Designing a nanobody against a bacterial proteic killer suppression protein

The surface that this nanobody covers on the proteic killer suppression protein consists mainly of an N-terminal helix and a neighboring beta strand. Both mix acidic side chains with nonpolar ones.

Target sequence: MQRKDRQAARKLEYVDLAVQLEDLKVPPGNRLHPLSGNRQGQHAISINDQWRICFRFEGGDAYEVEVCDYH

Starting nanobody: QVQLQESGGGLVAAGGSLRLSCAASGNISSILAMGWYRQAPGKERELVASILTESRTKYADSVKGRFTISRDNAKNTVYLAMASLKPEDTAVYYCAAAVTIKRLSAYGPEEDYDYWGQGTQVTVSS

Numbering is sequential along each chain, without an antibody scheme. All structures and binding outcomes here are computational estimates, and none has been measured. Mutations are always in the binder, and each design is built on and compared with the current lead, initially the starting nanobody.

1. With T53->N in CDR2 and I101->R in CDR3, the modelled interface deteriorates sharply. Originally, T53 rests against target L12 and E13, while I101 forms backbone hydrogen bonds with target E64 and V65. The variant cannot be placed reliably, so its contacts offer no explanation.

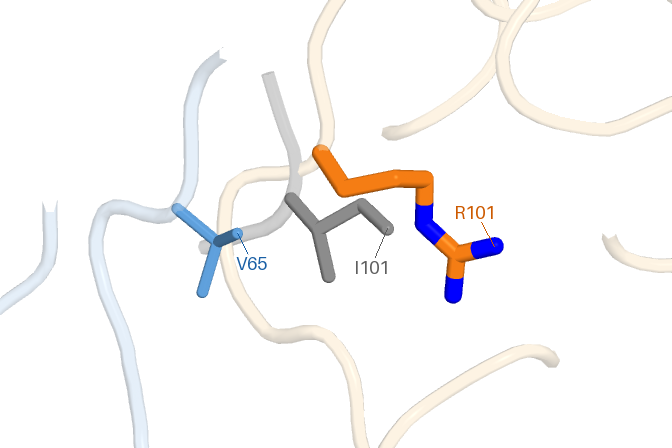
I101->R near target V65, with the old side chain gray, the new one orange and target residues blue. Only one of the repeated predictions is pictured each time, with dashes for its possible hydrogen bonds; the text follows the consensus of the predictions, so the two can differ.

2. L32->Y in CDR1 together with T53->H scores far below the current lead. L32 normally contacts target L12, V65 and E66. Two aromatic rings may crowd this region, but no dependable pose emerges to confirm that.

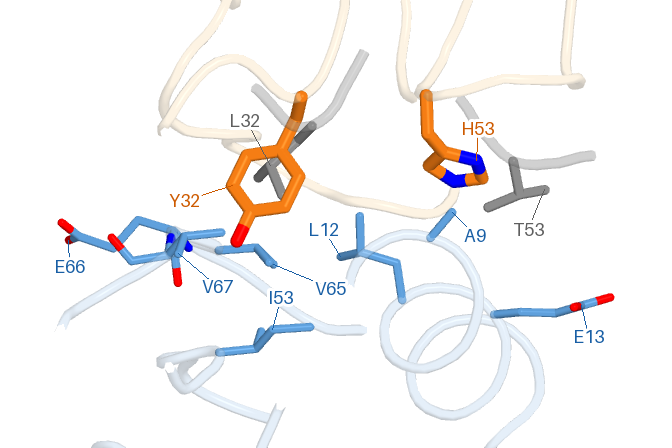
L32->Y and T53->H near target L12, E13 and V65.

3. S29->D in CDR1, with T100->M and I101->V in CDR3, leaves the score about level. Serine 29 only grazes the target, whereas aspartate forms a salt bridge with target K4 but also approaches the like charge of target D5. M100 reaches target E64, and V101 keeps the backbone pairing. Binder residues 52 and 53 lose target L12, so gains and losses may cancel. The lead is unchanged.

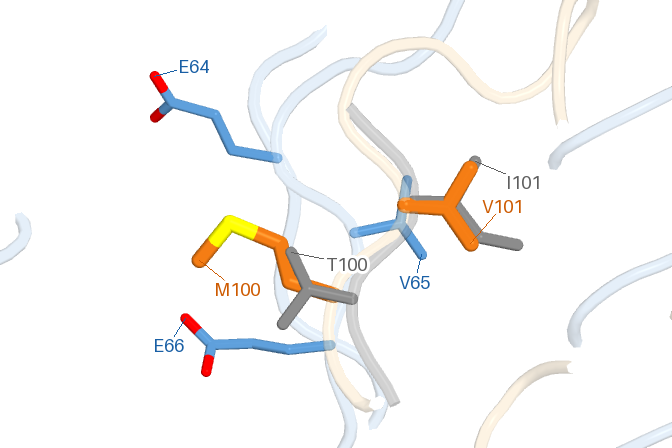
I101->V and T100->M beside target E64, V65 and E66.

4. The combination of T53->K and R103->Y, in CDR3, is expected to reduce affinity. K53 keeps target L12 and reaches A9, but forms no salt bridge. Y103 still lies against target Y63, yet lacks the charge that pairs arginine with target D61, a plausible cost. Binder S55 also loses its hydrogen bond to target E13.

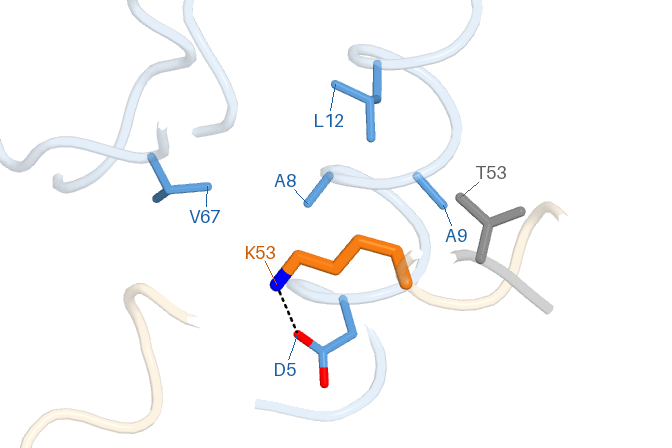
T53->K near target A8, A9 and L12, with the old binder laid onto the new pose.

5. With R56->K in CDR2 and S105->H in CDR3, the modelled interface improves. Lysine preserves the salt bridge to target D16. Serine 105 bonds only to target D61, whereas histidine spans D61 and D16, hydrogen bonding to both the side chain and backbone of D16. This link between strand and helix may explain the gain, though neither mutation is tested alone. Both enter the current lead, where T53 now hydrogen bonds to target E13.

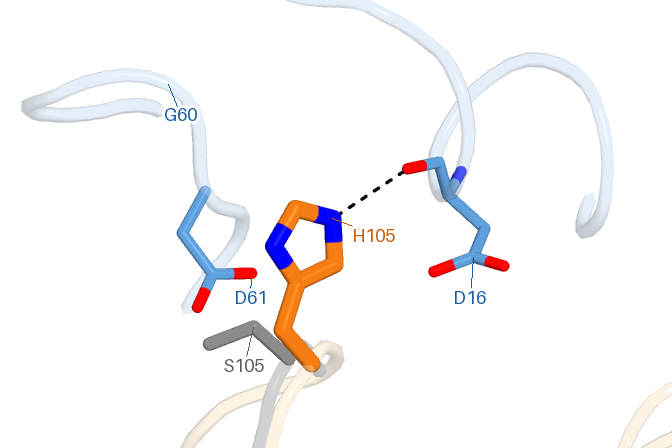
S105->H among target D16, G60 and D61.

6. T100->D and L104->F, both in CDR3, are computed to be strongly unfavorable. T100 touches target E64, while aspartate puts a negative charge near target E66 and probably repels it. L104 nestles among target L12, V15, D16 and A62. Phenylalanine keeps those neighbors and adds V65, so a wider set of contacts does not guarantee a better prediction.

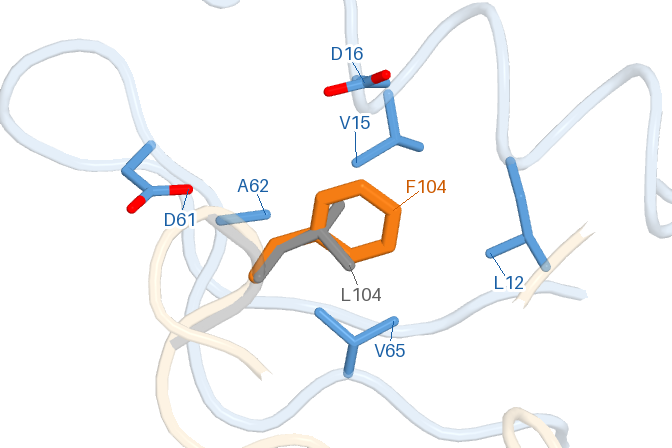
L104->F among target L12, V15, D16, A62 and V65.

7. S29->D with K56->I makes no appreciable difference to predicted affinity. Aspartate replaces a hydrogen bond to target K4 with a salt bridge. Isoleucine gives up the salt bridge to target D16 and leans against E13 and D16 instead. One change may offset the other, and neither is kept.

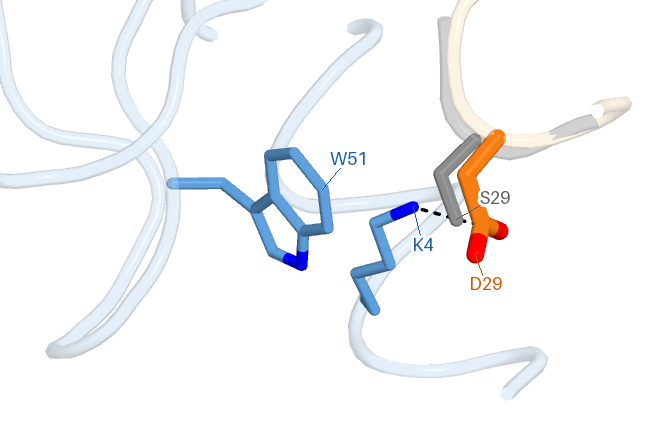
S29->D beside target K4 and W51.

8. T53->F with the reversion H105->S scores below the current lead. Phenylalanine exchanges the hydrogen bond to target E13 for contact with A8, A9 and L12. Serine holds target D61 but no longer reaches D16. The result supports a role for histidine, although the ring at 53 could also be responsible.

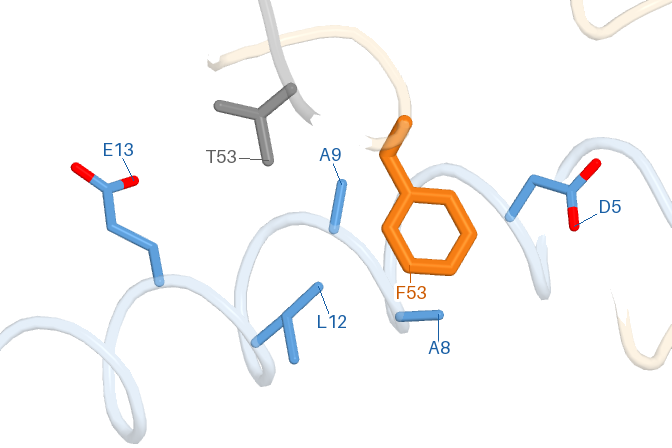
T53->F near target A8, A9, L12 and E13.

9. L32->M, L52->E in CDR2 and T53->L are together expected to reduce affinity. M32 gains target L12 and V67 but leaves V65, and L53 shifts from target E13 to A8 and A9. Glutamate 52 loses leucine's contact with target L12, plausibly because a carboxylate suits that nonpolar neighbor poorly. The salt bridge from binder K56 to target D16 also disappears.

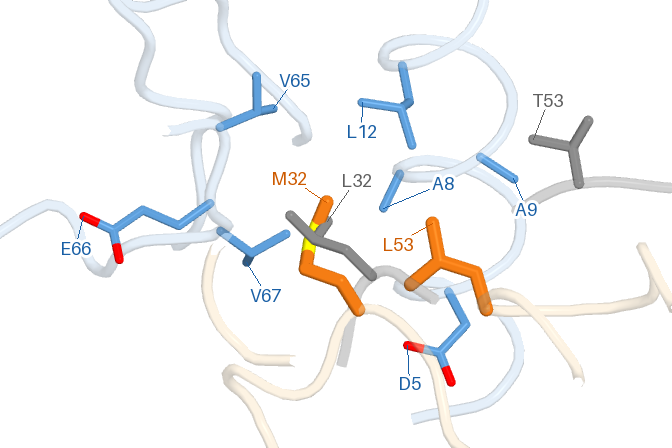
L32->M and T53->L near target A8, A9, L12 and V67.

10. After T53->Q and L104->T, the modelled interface deteriorates greatly. No trustworthy pose remains. Threonine is shorter and more polar than leucine and may fill the site around target L12 and V15 poorly, but glutamine's share is unknown.

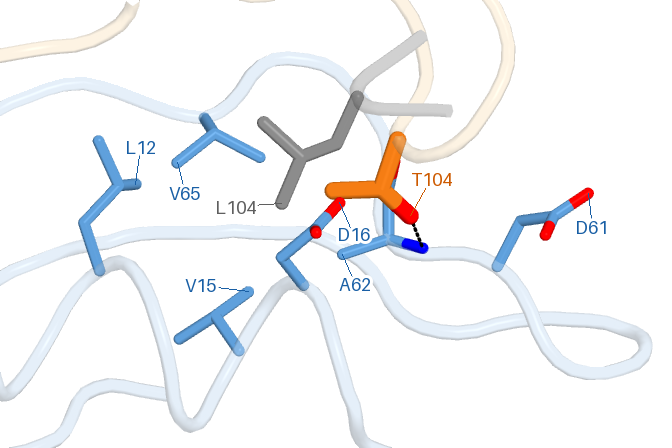
L104->T near target L12, V15 and A62.

11. The pair T53->S and L104->V is computed to be unfavorable. Serine loses the hydrogen bond to target E13 and only brushes the helix. Valine retains the backbone bond to target A62 but falls short of L12 and V15. With designs 6 and 10, this suggests that leucine's shape suits position 104, though each replacement has a companion mutation.

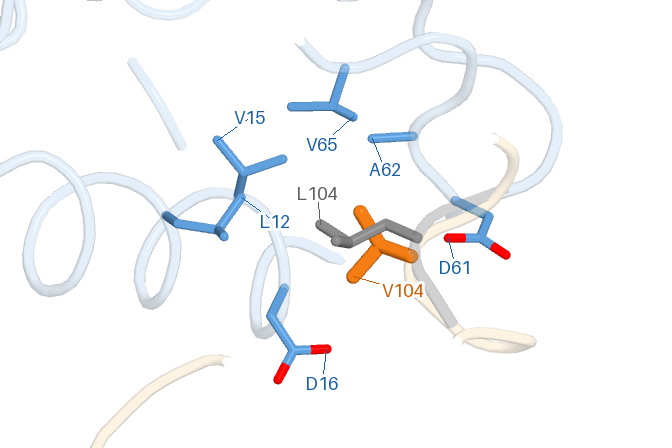
L104->V near target L12, V15, D16 and A62.

12. L32->A with I101->W scores far below the current lead. Alanine removes most of a side chain touching target V65 and E66, and tryptophan adds bulk where CDR3 pairs with the strand. Either could disturb the fit, but the pose is too uncertain to tell.

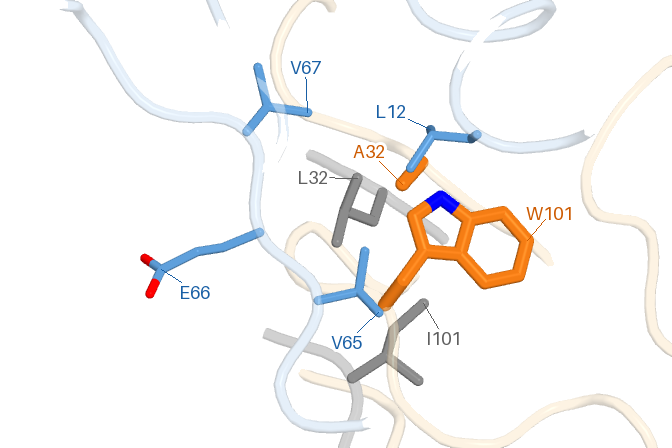
I101->W and L32->A near target L12, V65, E66 and V67.

13. L32->I, T53->I and D114->K, in CDR3, are expected to enhance affinity. I32 keeps target V65 and E66 and adds L12 and V67. I53 gives up the bond to target E13 and lies along D5, A8, A9 and L12. Compact, branched side chains may fit this largely nonpolar patch well; nonpolar character alone seems insufficient, given designs 8 and 9. Position 114 has no persistent contact before or after, though lysine might complement the acidic surface from a distance. All three join the current lead, their separate contributions unresolved.

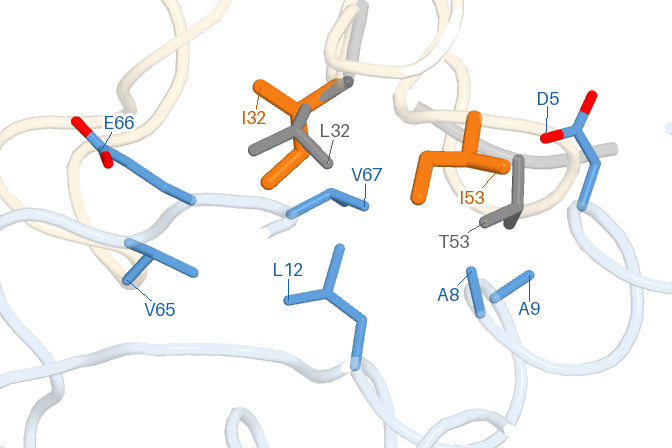
T53->I and L32->I near target A8, A9, L12 and V67, with the old binder laid onto the new pose.

14. With K102->R and R103->I in CDR3, the modelled interface deteriorates. R102 preserves the backbone bond to target E64. I103 stays against target Y63 but loses the salt bridge to D61. Design 4 loses the same bridge, which points to the value of a positive charge here.

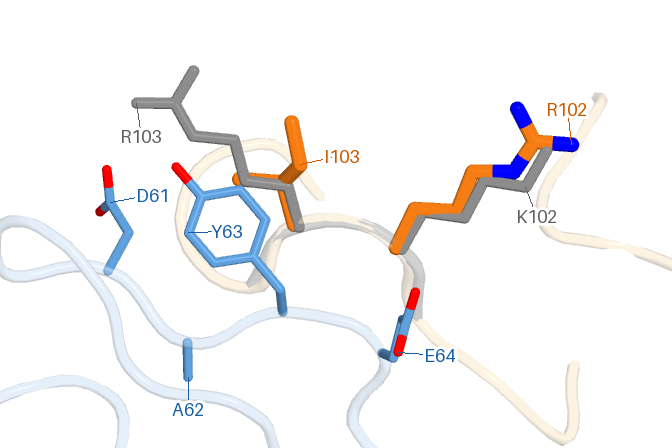
R103->I and K102->R beside target D61, Y63 and E64.

15. S30->G and I32->H in CDR1 are computed to be highly unfavorable. S30 has only glancing contact with target W51 and V67, whereas I32 covers L12, V65, E66 and V67. A polar ring may suit that patch badly, but the model finds no convincing placement to show it.

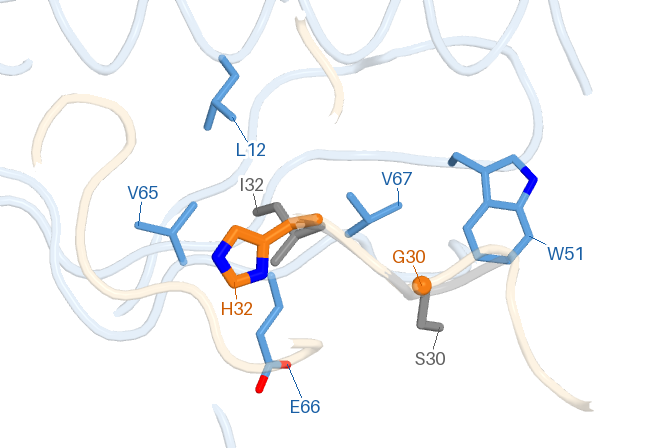
I32->H and S30->G near target L12, W51 and V67, with the variant laid onto the earlier design's pose.

16. S29->G with A33->F in CDR1 scores above the current lead. Glycine keeps the backbone hydrogen bond to target K4 and loses contact with W51. Neither alanine nor phenylalanine at 33 touches the target consistently. The contacts do not explain the gain, which might come from altered loop shape. Both mutations are carried forward.

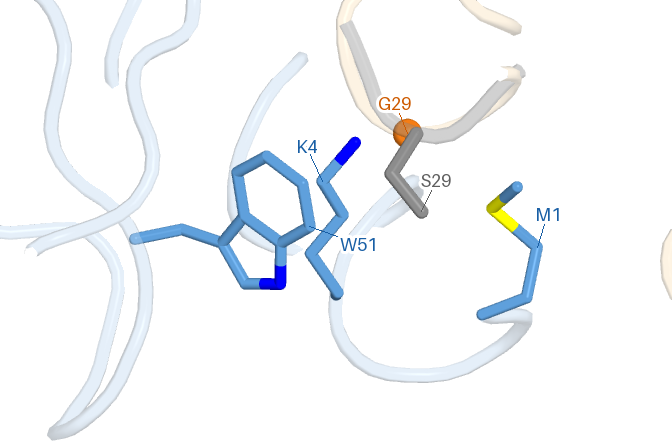
S29->G near target M1, K4 and W51.

17. T100->R and K102->T are expected to reduce affinity. Arginine gains a salt bridge to target E64 but loses threonine's hydrogen bond to E66, while T102 keeps the backbone bond to target E64. Binder I32 and L104 both lose target L12, which may outweigh the new charge pair.

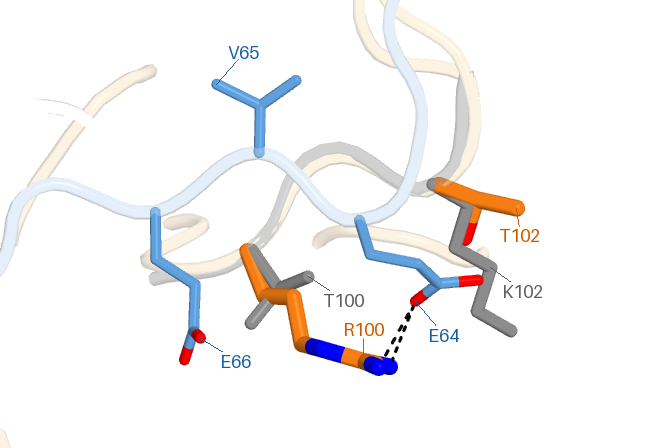
T100->R and K102->T beside target E64, V65 and E66.

Design 16 is the best overall, scoring far above the start with a confidently predicted interface. It carries S29->G, L32->I, A33->F, T53->I, R56->K, S105->H and D114->K.

Final nanobody: QVQLQESGGGLVAAGGSLRLSCAASGNIGSIIFMGWYRQAPGKERELVASILIESKTKYADSVKGRFTISRDNAKNTVYLAMASLKPEDTAVYYCAAAVTIKRLHAYGPEEDYKYWGQGTQVTVSS

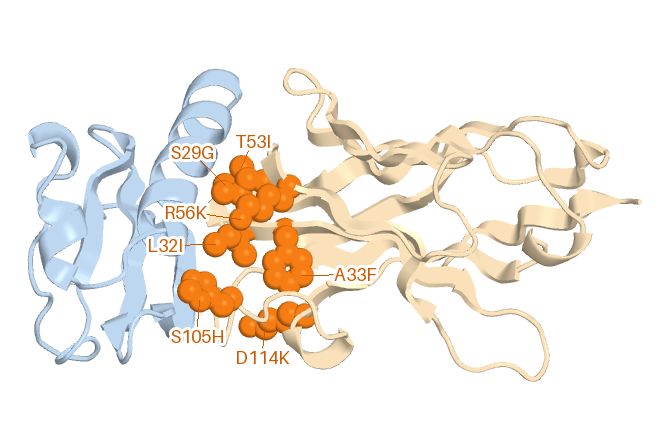
The final complex, with the target pale blue, the binder pale orange and side chains that differ from the start as orange spheres.

On this target, the predictions favor a CDR3 whose backbone at 101, 102 and 104 pairs with the strand from target A62 to V65. They favor aliphatic side chains on the nonpolar patch: leucine at 104 against target L12 and V15, leucine at 52 against L12, isoleucine at 32 against L12, V65 and V67, and isoleucine at 53 over A8 and A9. Around that patch they favor complementary polar groups: arginine at 103 for target D61, histidine at 105 spanning D16 and D61, and threonine at 100 for E66. Lysine at 56 pairs with target D16 but appears less essential.

Because mutations always come in combination, the warnings are tentative. The predictions disfavor aromatic rings at 32, 53 and 104, shorter side chains at 32 and 104, bulky ones at 101, acids at 52 and 100, and loss of the charge at 103. An added salt bridge does not by itself ensure a better predicted interface.